Side-chain edits in a minibinder for a cyanobacterial antidote protein

The target is the addiction module antidote protein from Cyanophyceae, possibly a single domain of it.

Target sequence: MSKKLRNHDEVVFEQLLNPEMAKAYLDVALEEYEQDGDLGFFLEALRNVVEARSGMTSLAEKTGLNRQNLYRVLSPEGNPELRTISLILHHLGYRLSVQPIQS

Starting binder sequence: SAAERERVLYRFRRFLTEDEDALDLADVDGMRRAYRERVGLDPGSDLDDRRYRLFIRMLAYYVGVDPDDPEALYRRIREEAR

Co-folded model of the target and the binder:
Amino acid sequence: MSKKLRNHDEVVFEQLLNPEMAKAYLDVALEEYEQDGDLGFFLEALRNVVEARSGMTSLAEKTGLNRQNLYRVLSPEGNPELRTISLILHHLGYRLSVQPIQS
Amino acid sequence: SAAERERVLYRFRRFLTEDEDALDLADVDGMRRAYRERVGLDPGSDLDDRRYRLFIRMLAYYVGVDPDDPEALYRRIREEAR
């Protein structure tokens, strides 16, 4: 048995340890959000990057945000404020920016 | 870097083509099915289809092939396997 059954999240998490990969992941997720308005799916992607790289506990400690509240705002039903998204992205080593619409 | 992109492609190819689930690299649909089955994604689930698509588009974007062409990544893998 060269490979056992693996779940998709494990395969994704391995890739997200690479910051350039995590950026690609978030960029694609944001592009899909801009097309369909599905915030919950983008929040799942953001949560996956946090979980793969630092974990929610580390994020809470470094940002001073409540850990249970982070789980709630990054759930499919979440609606985090822009400042919360910015804090999470800065923790991960990213910043918000704008791009022209060219398509 | 180019070397990192090649390593990503190599690891994904190996994941797809391991002995237990041997695949014909020319069969792009077979490669998609094998990945989904190996990782437990339900092809009848819209959410799992979105998860699959996000992952494949991430890989395509990272390695420099068209993320909006669902065959581009697999075509690149087939070319690298020669």
């Amino acid at each position: 048995m060269s490979k056992k059954l693996r779940n998709h999240d494990e395969v994704v998490f391995e890739q997200l340890l690479n910051p350039e990969m995590a950026k690609a992941y978030l960029d694609v997720a944001l592009e899909e959000y801009e097309q369909d308005g599905d915030l919950g799916f983008f929040l799942e992607a953001l949560r996956n990057v946090v979980e793969a790289r630092s974990g929610m506990t580390s994020l809470a400690e470094k940002t001073g945000l409540n850990r249970q509240n982070l789980y709630r705002v990054l759930s499919p039903e979440g609606n985090p404020e822009l400042r919360t998204i910015s804090l999470i992205l800065h923790h991960l080593g990213y910043r918000l920016s704008v791009q022209p619409i060219q398509s | 870097s180019a070397a990192e992109r090649e390593r990503v492609l190599y690891r994904f190819r190996r994941f797809l083509t391991e002995d237990e689930d041997a695949l014909d690299l020319a069969d792009v649909d077979g490669m998609r099915r094998a990945y989904r089955e190996r990782v437990g994604l339900d092809p009848g689930s819209d959410l799992d289809d979105r998860r699959y698509r996000l992952f494949i588009r991430m890989l395509a974007y990272y390695v420099g092939v068209d993320p909006d062409d669902p065959e581009a990544l697999y075509r690149r893998i087939r070319e690298e396997a020669r």

All structures and binding outcomes described here come from a model, and none has been measured.

The first trial makes the binder edits Phe55→His and Tyr62→Leu, and predicted binding is weaker than for the starting design, which remains the parent. Phe55, in the binder's third helix, lies against target His8, Val11, Val12 and Gln15. The more polar histidine forms a hydrogen bond to Gln15 but covers only that residue and Val12. Leu62 keeps the tyrosine's contact with target Met21 and adds Ala24, while losing Glu20 and a hydrogen bond to Asn18. Either edit could account for the decline.

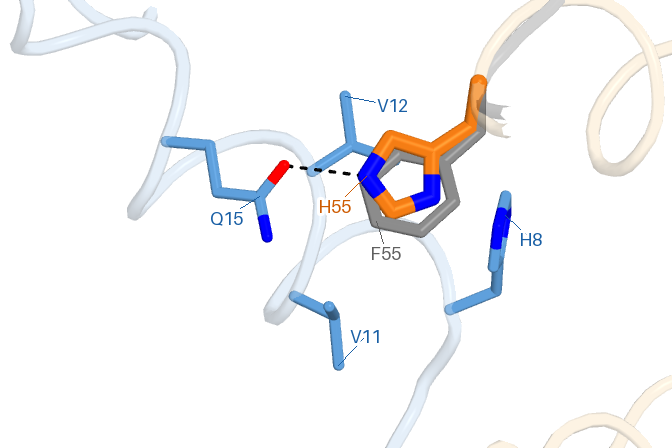
Binder edit Phe55→His, with the old side chain in gray, the new one in orange, and target His8, Val11, Val12 and Gln15 in blue. Throughout, dashed lines are the polar contacts of just the one model drawn; a bond that most other predictions lack is treated as absent in the text.

With Gly44→Asp and Phe55→Ala, the second trial ranks far worse than the parent. Binder position 44 lies in a loop and has no lasting contact with the target in either form. Alanine at 55 only grazes target His8 and leaves Val11, Val12 and Gln15 behind, and the backbone hydrogen bond from binder Val39 to His8 also disappears. Uncovering the two valines is the likeliest cost, although replacing a loop glycine could strain the binder.

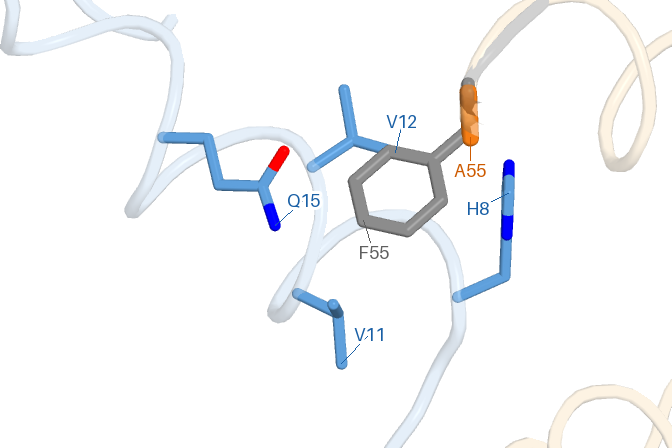
Phe55→Ala beside target His8, Val11, Val12 and Gln15.

Trial 3 pairs Phe15→Tyr with Val39→Asp, and predicted affinity decreases. In the first helix, Tyr15 keeps target Val11 and gives up Arg6 for a hydrogen bond to Glu14. In the second, Asp39 retains the backbone hydrogen bond to target His8, but rests against Asn7 where valine lay against His8. The new polar groups may not repay the cost of shedding water.

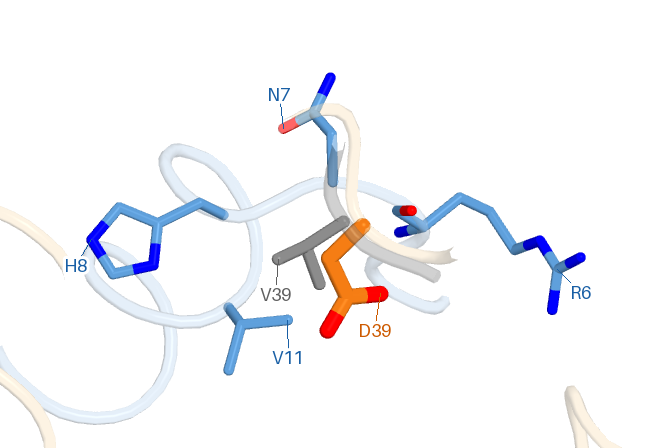
Val39→Asp with target Arg6, Asn7, His8 and Val11.

The edits of trial 4, Glu18→Met and Arg38→His, give a design that is predicted to bind more weakly. Binder Arg38, in the second helix, shares a backbone hydrogen bond with target Arg6, whereas histidine merely brushes Lys4, Leu5 and Arg6. Met18, in a loop, gains contact with target Lys4, but binder Val8 parts from target Met21. A looser hold on the target's N-terminal segment is one plausible explanation.

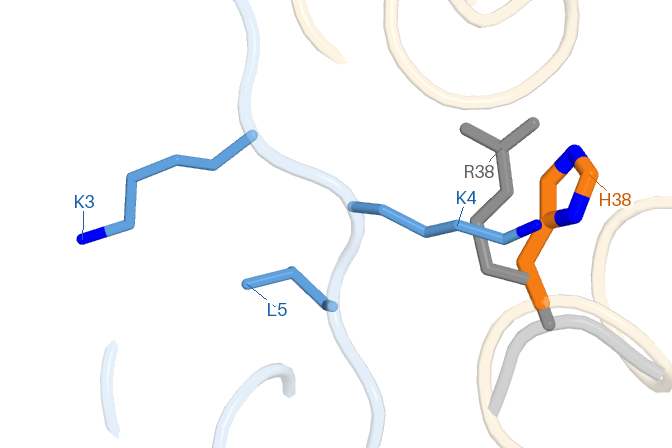
Arg38→His near target Lys3, Lys4 and Leu5.

Trial 5 introduces Val39→Leu and Tyr61→Glu, and it ranks worse. Leu39 preserves valine's contacts with target His8 and extends to Val11, so it shows no obvious defect. Glu61, in the third helix, still meets target Ala24 and adds Val28, but brings a negative charge close to Asp27. Repulsion between the two acids is the more visible liability.

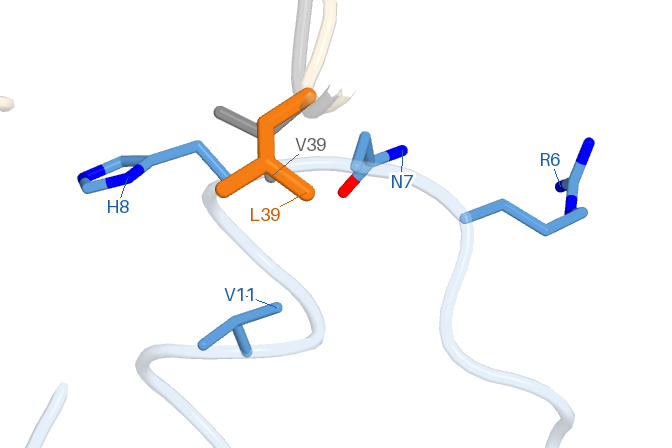
Val39→Leu among target Arg6, Asn7, His8 and Val11.

After Tyr35→Trp and Phe55→Tyr in trial 6, the binder is less likely to bind, by the model. Tyr35, in the second helix, both leans on target His8 and hydrogen-bonds to it, while tryptophan meets Val11 instead. Tyr55 keeps all of phenylalanine's partners, though binder Val8 loses target Met21. The lost His8 interaction may be responsible, as may an added hydroxyl in a largely nonpolar site.

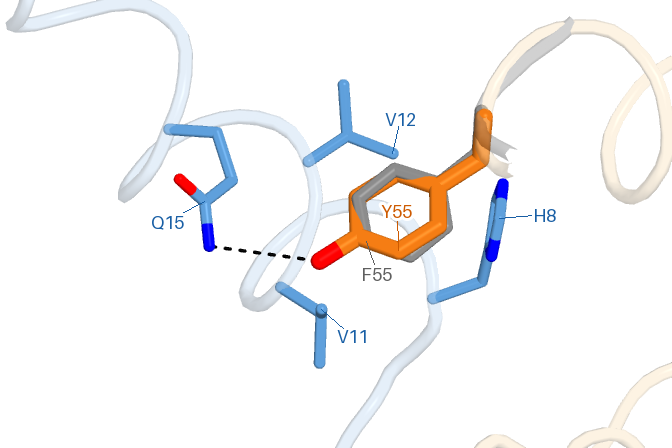
Phe55→Tyr against target His8, Val11, Val12 and Gln15.

Trial 7 combines Glu20→Asn and Tyr35→Leu, and predicted binding is much weaker. Binder Glu20, in a loop, has only a glancing contact with target Met1, which asparagine drops. Leucine at 35, shorter than tyrosine and without a hydroxyl, no longer engages the target. Binder Val39 and Arg51 rearrange their contacts around target His8, but apparently cannot replace the ring and its hydrogen bond.

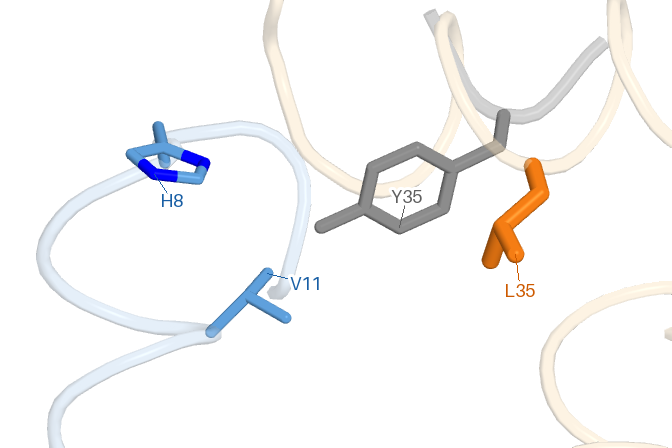
Tyr35→Leu with target His8 and Val11.

Val39→Ile and Arg53→Ala follow in trial 8, where predicted affinity decreases sharply. Position 53, in the binder's third helix, makes no sustained target contact before or after. Ile39 still touches target His8 but loses the backbone hydrogen bond, and the unedited binder Tyr35 loses its hold on His8 altogether. This suggests that even one extra methylene can disturb the crowded group around the histidine.

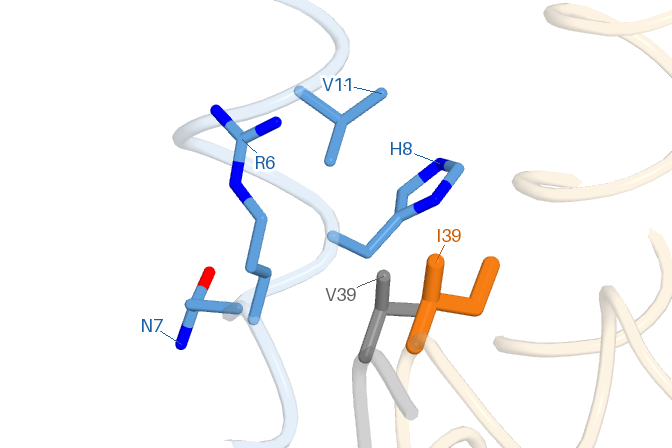
Val39→Ile next to target Arg6, Asn7, His8 and Val11.

In trial 9, Val39→Leu together with Arg51→Lys ranks far worse. Leucine spreads across target Arg6, Asn7, His8 and Val11 and keeps its backbone hydrogen bond. Lys51, in the third helix, retains arginine's hydrogen bond involving the backbone at target His8 and lies against that residue, but lacks the salt bridge to Glu44. Leucine's bulk, the missing bridge or their combination could be at fault; broader contact alone evidently guarantees nothing.

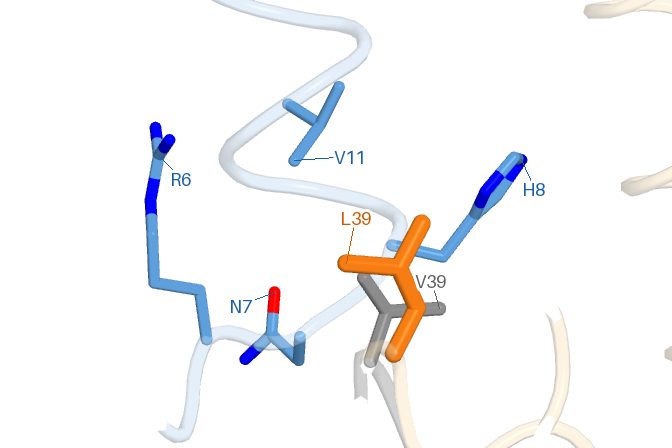
Val39→Leu and the surrounding target residues Arg6, Asn7, His8 and Val11.

Trial 10 carries Tyr35→Trp and Arg57→Tyr, and is predicted to bind much more weakly. Arg57, in the third helix, forms salt bridges with target Glu31 and Glu32, whereas neutral tyrosine keeps only the contact with Val28. Trp35 touches target His8 and Val11 without a hydrogen bond, and binder Phe55 and the Val39 backbone both release His8. A new hydrogen bond from binder Tyr61 to Glu31 seems small compensation for losses in two regions.

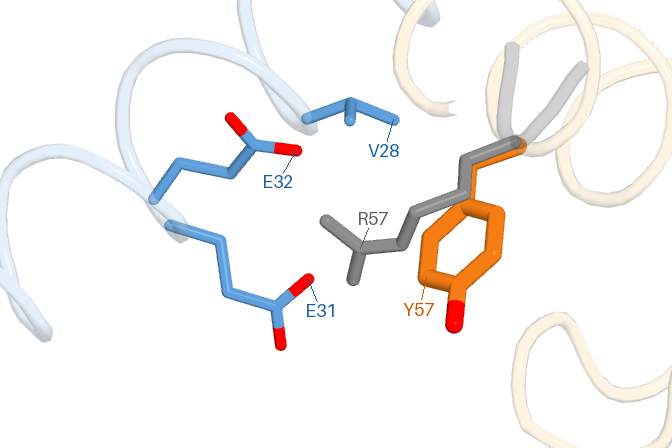
Arg57→Tyr facing target Val28, Glu31 and Glu32.

For Tyr35→Phe with Arg51→Met, in trial 11, predicted binding is far weaker. Phenylalanine leaves target His8 and only skims Val11. Methionine settles against target Phe41, abandoning arginine's links to His8 and Glu44. Binder Phe55 and the Val39 backbone also let go of His8, and this broad retreat probably outweighs a new salt bridge between binder Arg11 and target Glu14.

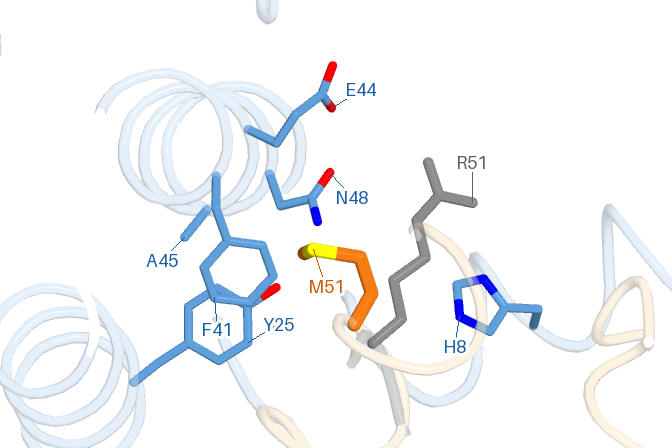
Arg51→Met amid target His8, Tyr25, Phe41 and Glu44.

Trial 12 makes Leu41→Phe and Tyr61→Arg, and predicted affinity increases, so this design becomes the parent. Arg61 keeps target Ala24, lays its long side chain along Val28, and forms salt bridges with Asp27 and Glu31. Since glutamate here accompanied a decline, the acidic patch appears to prefer a positive partner. Binder Phe41, in a loop, contacts target His8 as leucine did and may share the credit. The gain comes despite the loss of binder Val39's backbone hydrogen bond to His8.

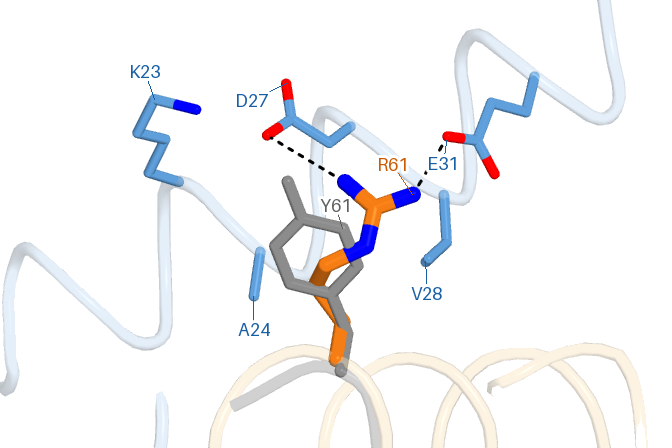
Tyr61→Arg with target Ala24, Asp27, Val28 and Glu31.

Arg38→Tyr and Arg51→Met, the edits of trial 13, rank far worse than the new parent. Tyr38 keeps the backbone pairing with target Arg6 and meets Lys3, but loses arginine's hydrogen bond to the Lys4 backbone. Met51 again trades target His8 and Glu44 for Phe41, and binder Val8 separates from target Met21. The second large decline with methionine suggests that a neutral side chain suits position 51 poorly.

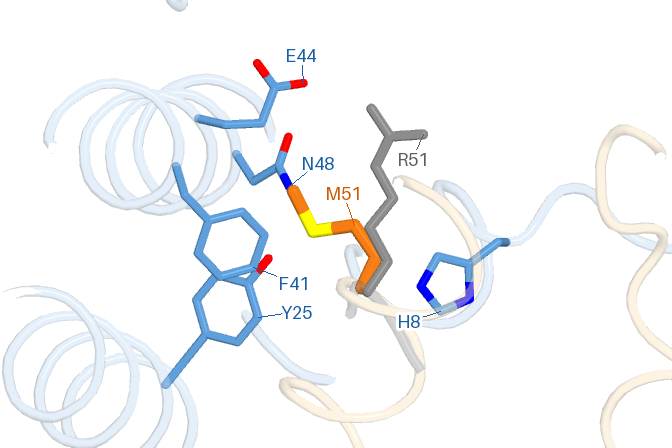
Arg51→Met close to target His8, Tyr25, Phe41 and Glu44.

Trial 14 brings Val39→Lys and Leu59→Ile, and the design is much less likely to bind, by the model. Lys39 keeps target His8 but shifts from Arg6 to Asn7, while binder Arg38 loses its backbone bond to Arg6. In the third helix, branched Ile59 scarcely reaches target Met21, which leucine covers. Binder Val8 also loses Met21, and Phe55 loses target Gln15. Both edits seem to loosen the fit.

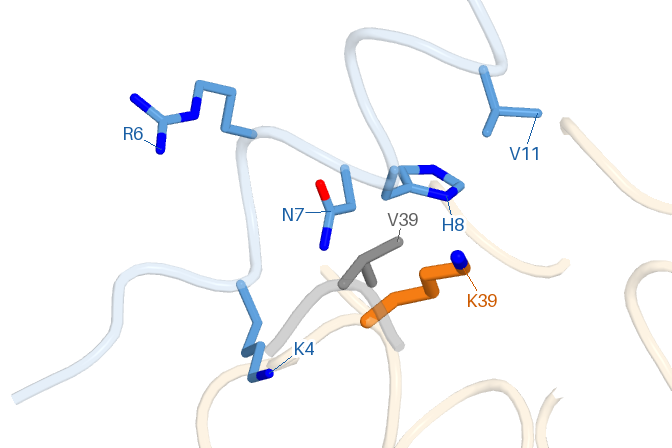
Val39→Lys near target Lys4, Arg6, Asn7, His8 and Val11.

With Glu18→Gly and Ala26→Pro, trial 15 is predicted to bind more tightly and becomes the parent. Both positions lie in binder loops, and neither has a stable target contact beforehand. Afterwards Gly18 lightly touches target Lys3, Pro26 remains uninvolved, and binder Arg38 gains contact with Lys3. These small changes do not clearly explain the gain. Glycine's freedom and proline's rigidity might favor a better loop shape.

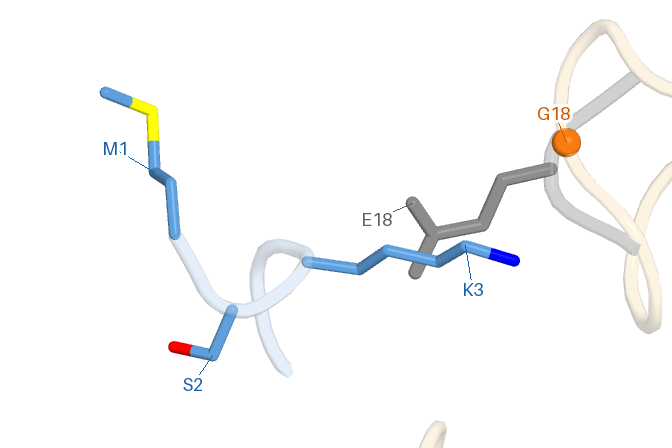
Glu18→Gly beside target Met1, Ser2 and Lys3.

Trial 16 makes Val28→Ala and Glu37→Ala in the binder's second helix, and predicted binding is essentially unchanged, so the parent stays. Position 28 is out of contact, and position 37 only grazes target Leu5 in either form. Binder Arg38 loses its hydrogen bond to the target Lys4 backbone, which therefore appears dispensable here.

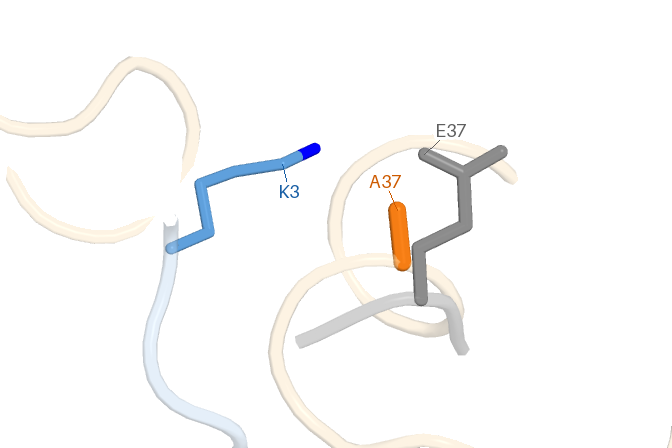
Glu37→Ala with target Lys3.

Glu20→Ser and Arg51→Lys, in trial 17, rank about level with the parent and are not kept. Binder position 20 engages nothing on the target. Lys51 stays against target His8 but forms no salt bridge with Glu44. That bridge is thus not essential in this parent, and lysine may succeed where methionine does not by keeping the positive charge and the His8 contact. The result also shifts suspicion in trial 9 toward Leu39, though the parents differ.

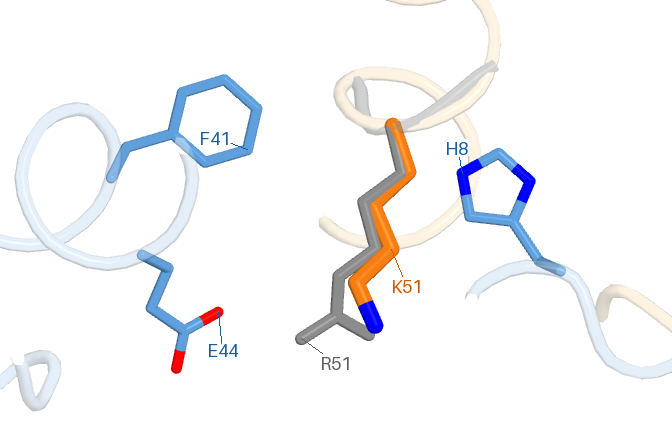
Arg51→Lys with target His8, Phe41 and Glu44.

Trial 18 pairs Glu20→Ser with Arg53→Lys, and predicted affinity scarcely moves, leaving the parent in place. Neither binder position holds a target contact before or after, and the second edit conserves charge, so there is little for the interface to register.

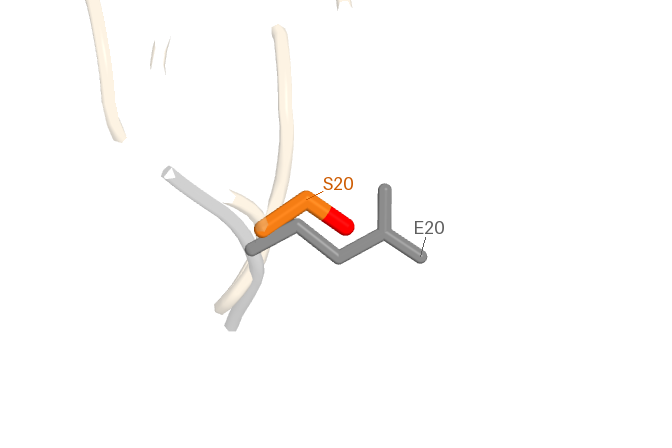
Glu20→Ser, with no target residue near enough to draw.

In trial 19, Arg5→Lys and Asp46→Glu are predicted to bind about as tightly as the parent, which is retained. Both edits preserve charge at positions in the first and third helices that do not engage the target. The neighboring binder Leu47 loses contact with target Phe41, without evident cost.

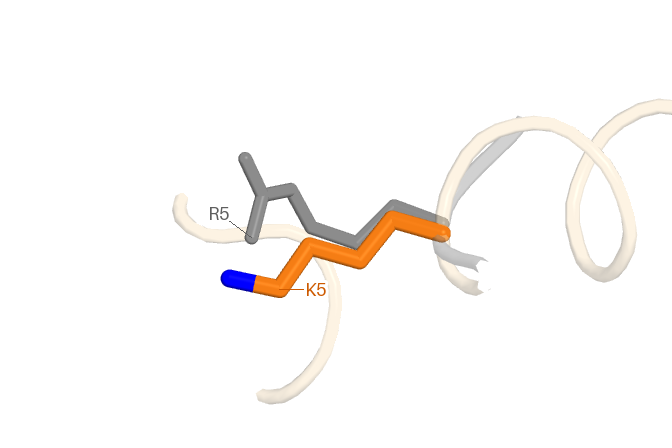
Arg5→Lys, which has no target residue close enough to be shown.

The best design overall is that of trial 15, carrying Glu18→Gly, Ala26→Pro, Leu41→Phe and Tyr61→Arg. It ranks better than the starting design, and its interface is predicted with confidence.

Final binder sequence: SAAERERVLYRFRRFLTGDEDALDLPDVDGMRRAYRERVGFDPGSDLDDRRYRLFIRMLARYVGVDPDDPEALYRRIREEAR

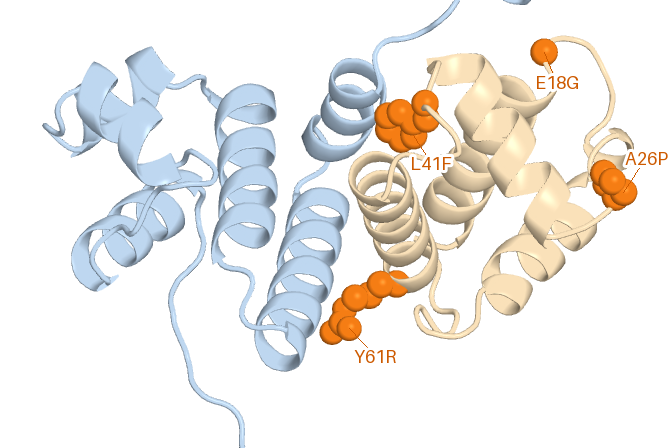
The final complex, with the target in pale blue, the binder in pale orange, and side chains that differ from the start as orange spheres.

The predictions favor a binder whose third helix presents a nonpolar face bordered by positive charge, although paired edits leave every single-position preference an inference. Binder Phe55 covers target His8, Val11, Val12 and Gln15, and smaller or more polar replacements all accompany declines. Binder Leu54 and Met58, which were never varied, cover the surface around target Ala24 and Tyr25, while Leu59 and Tyr62 meet Met21. Along the acidic edge, binder Arg50 pairs with target Glu32, Asp36 and Asp38, Arg57 with Glu31 and Glu32, and Arg61 with Asp27 and Glu31. Long basic side chains suit this edge, and an acid at 61 or a neutral residue at 57 is best avoided.

Around target His8, the model favors a precise fit: tyrosine with its hydroxyl at binder position 35, compact valine at 39, phenylalanine at 41, and arginine or lysine rather than methionine at 51. Every design with a larger or charged residue at 39, or another residue at 35, ranks worse. Arginine at 38 and glycine at 18, the latter paired with Pro26, are favored beside the target's N-terminal segment. Conservative edits away from the interface change little, whereas edits that pull the binder away from target His8 or Met21, or remove positive charge from the acidic edge, are the ones to avoid.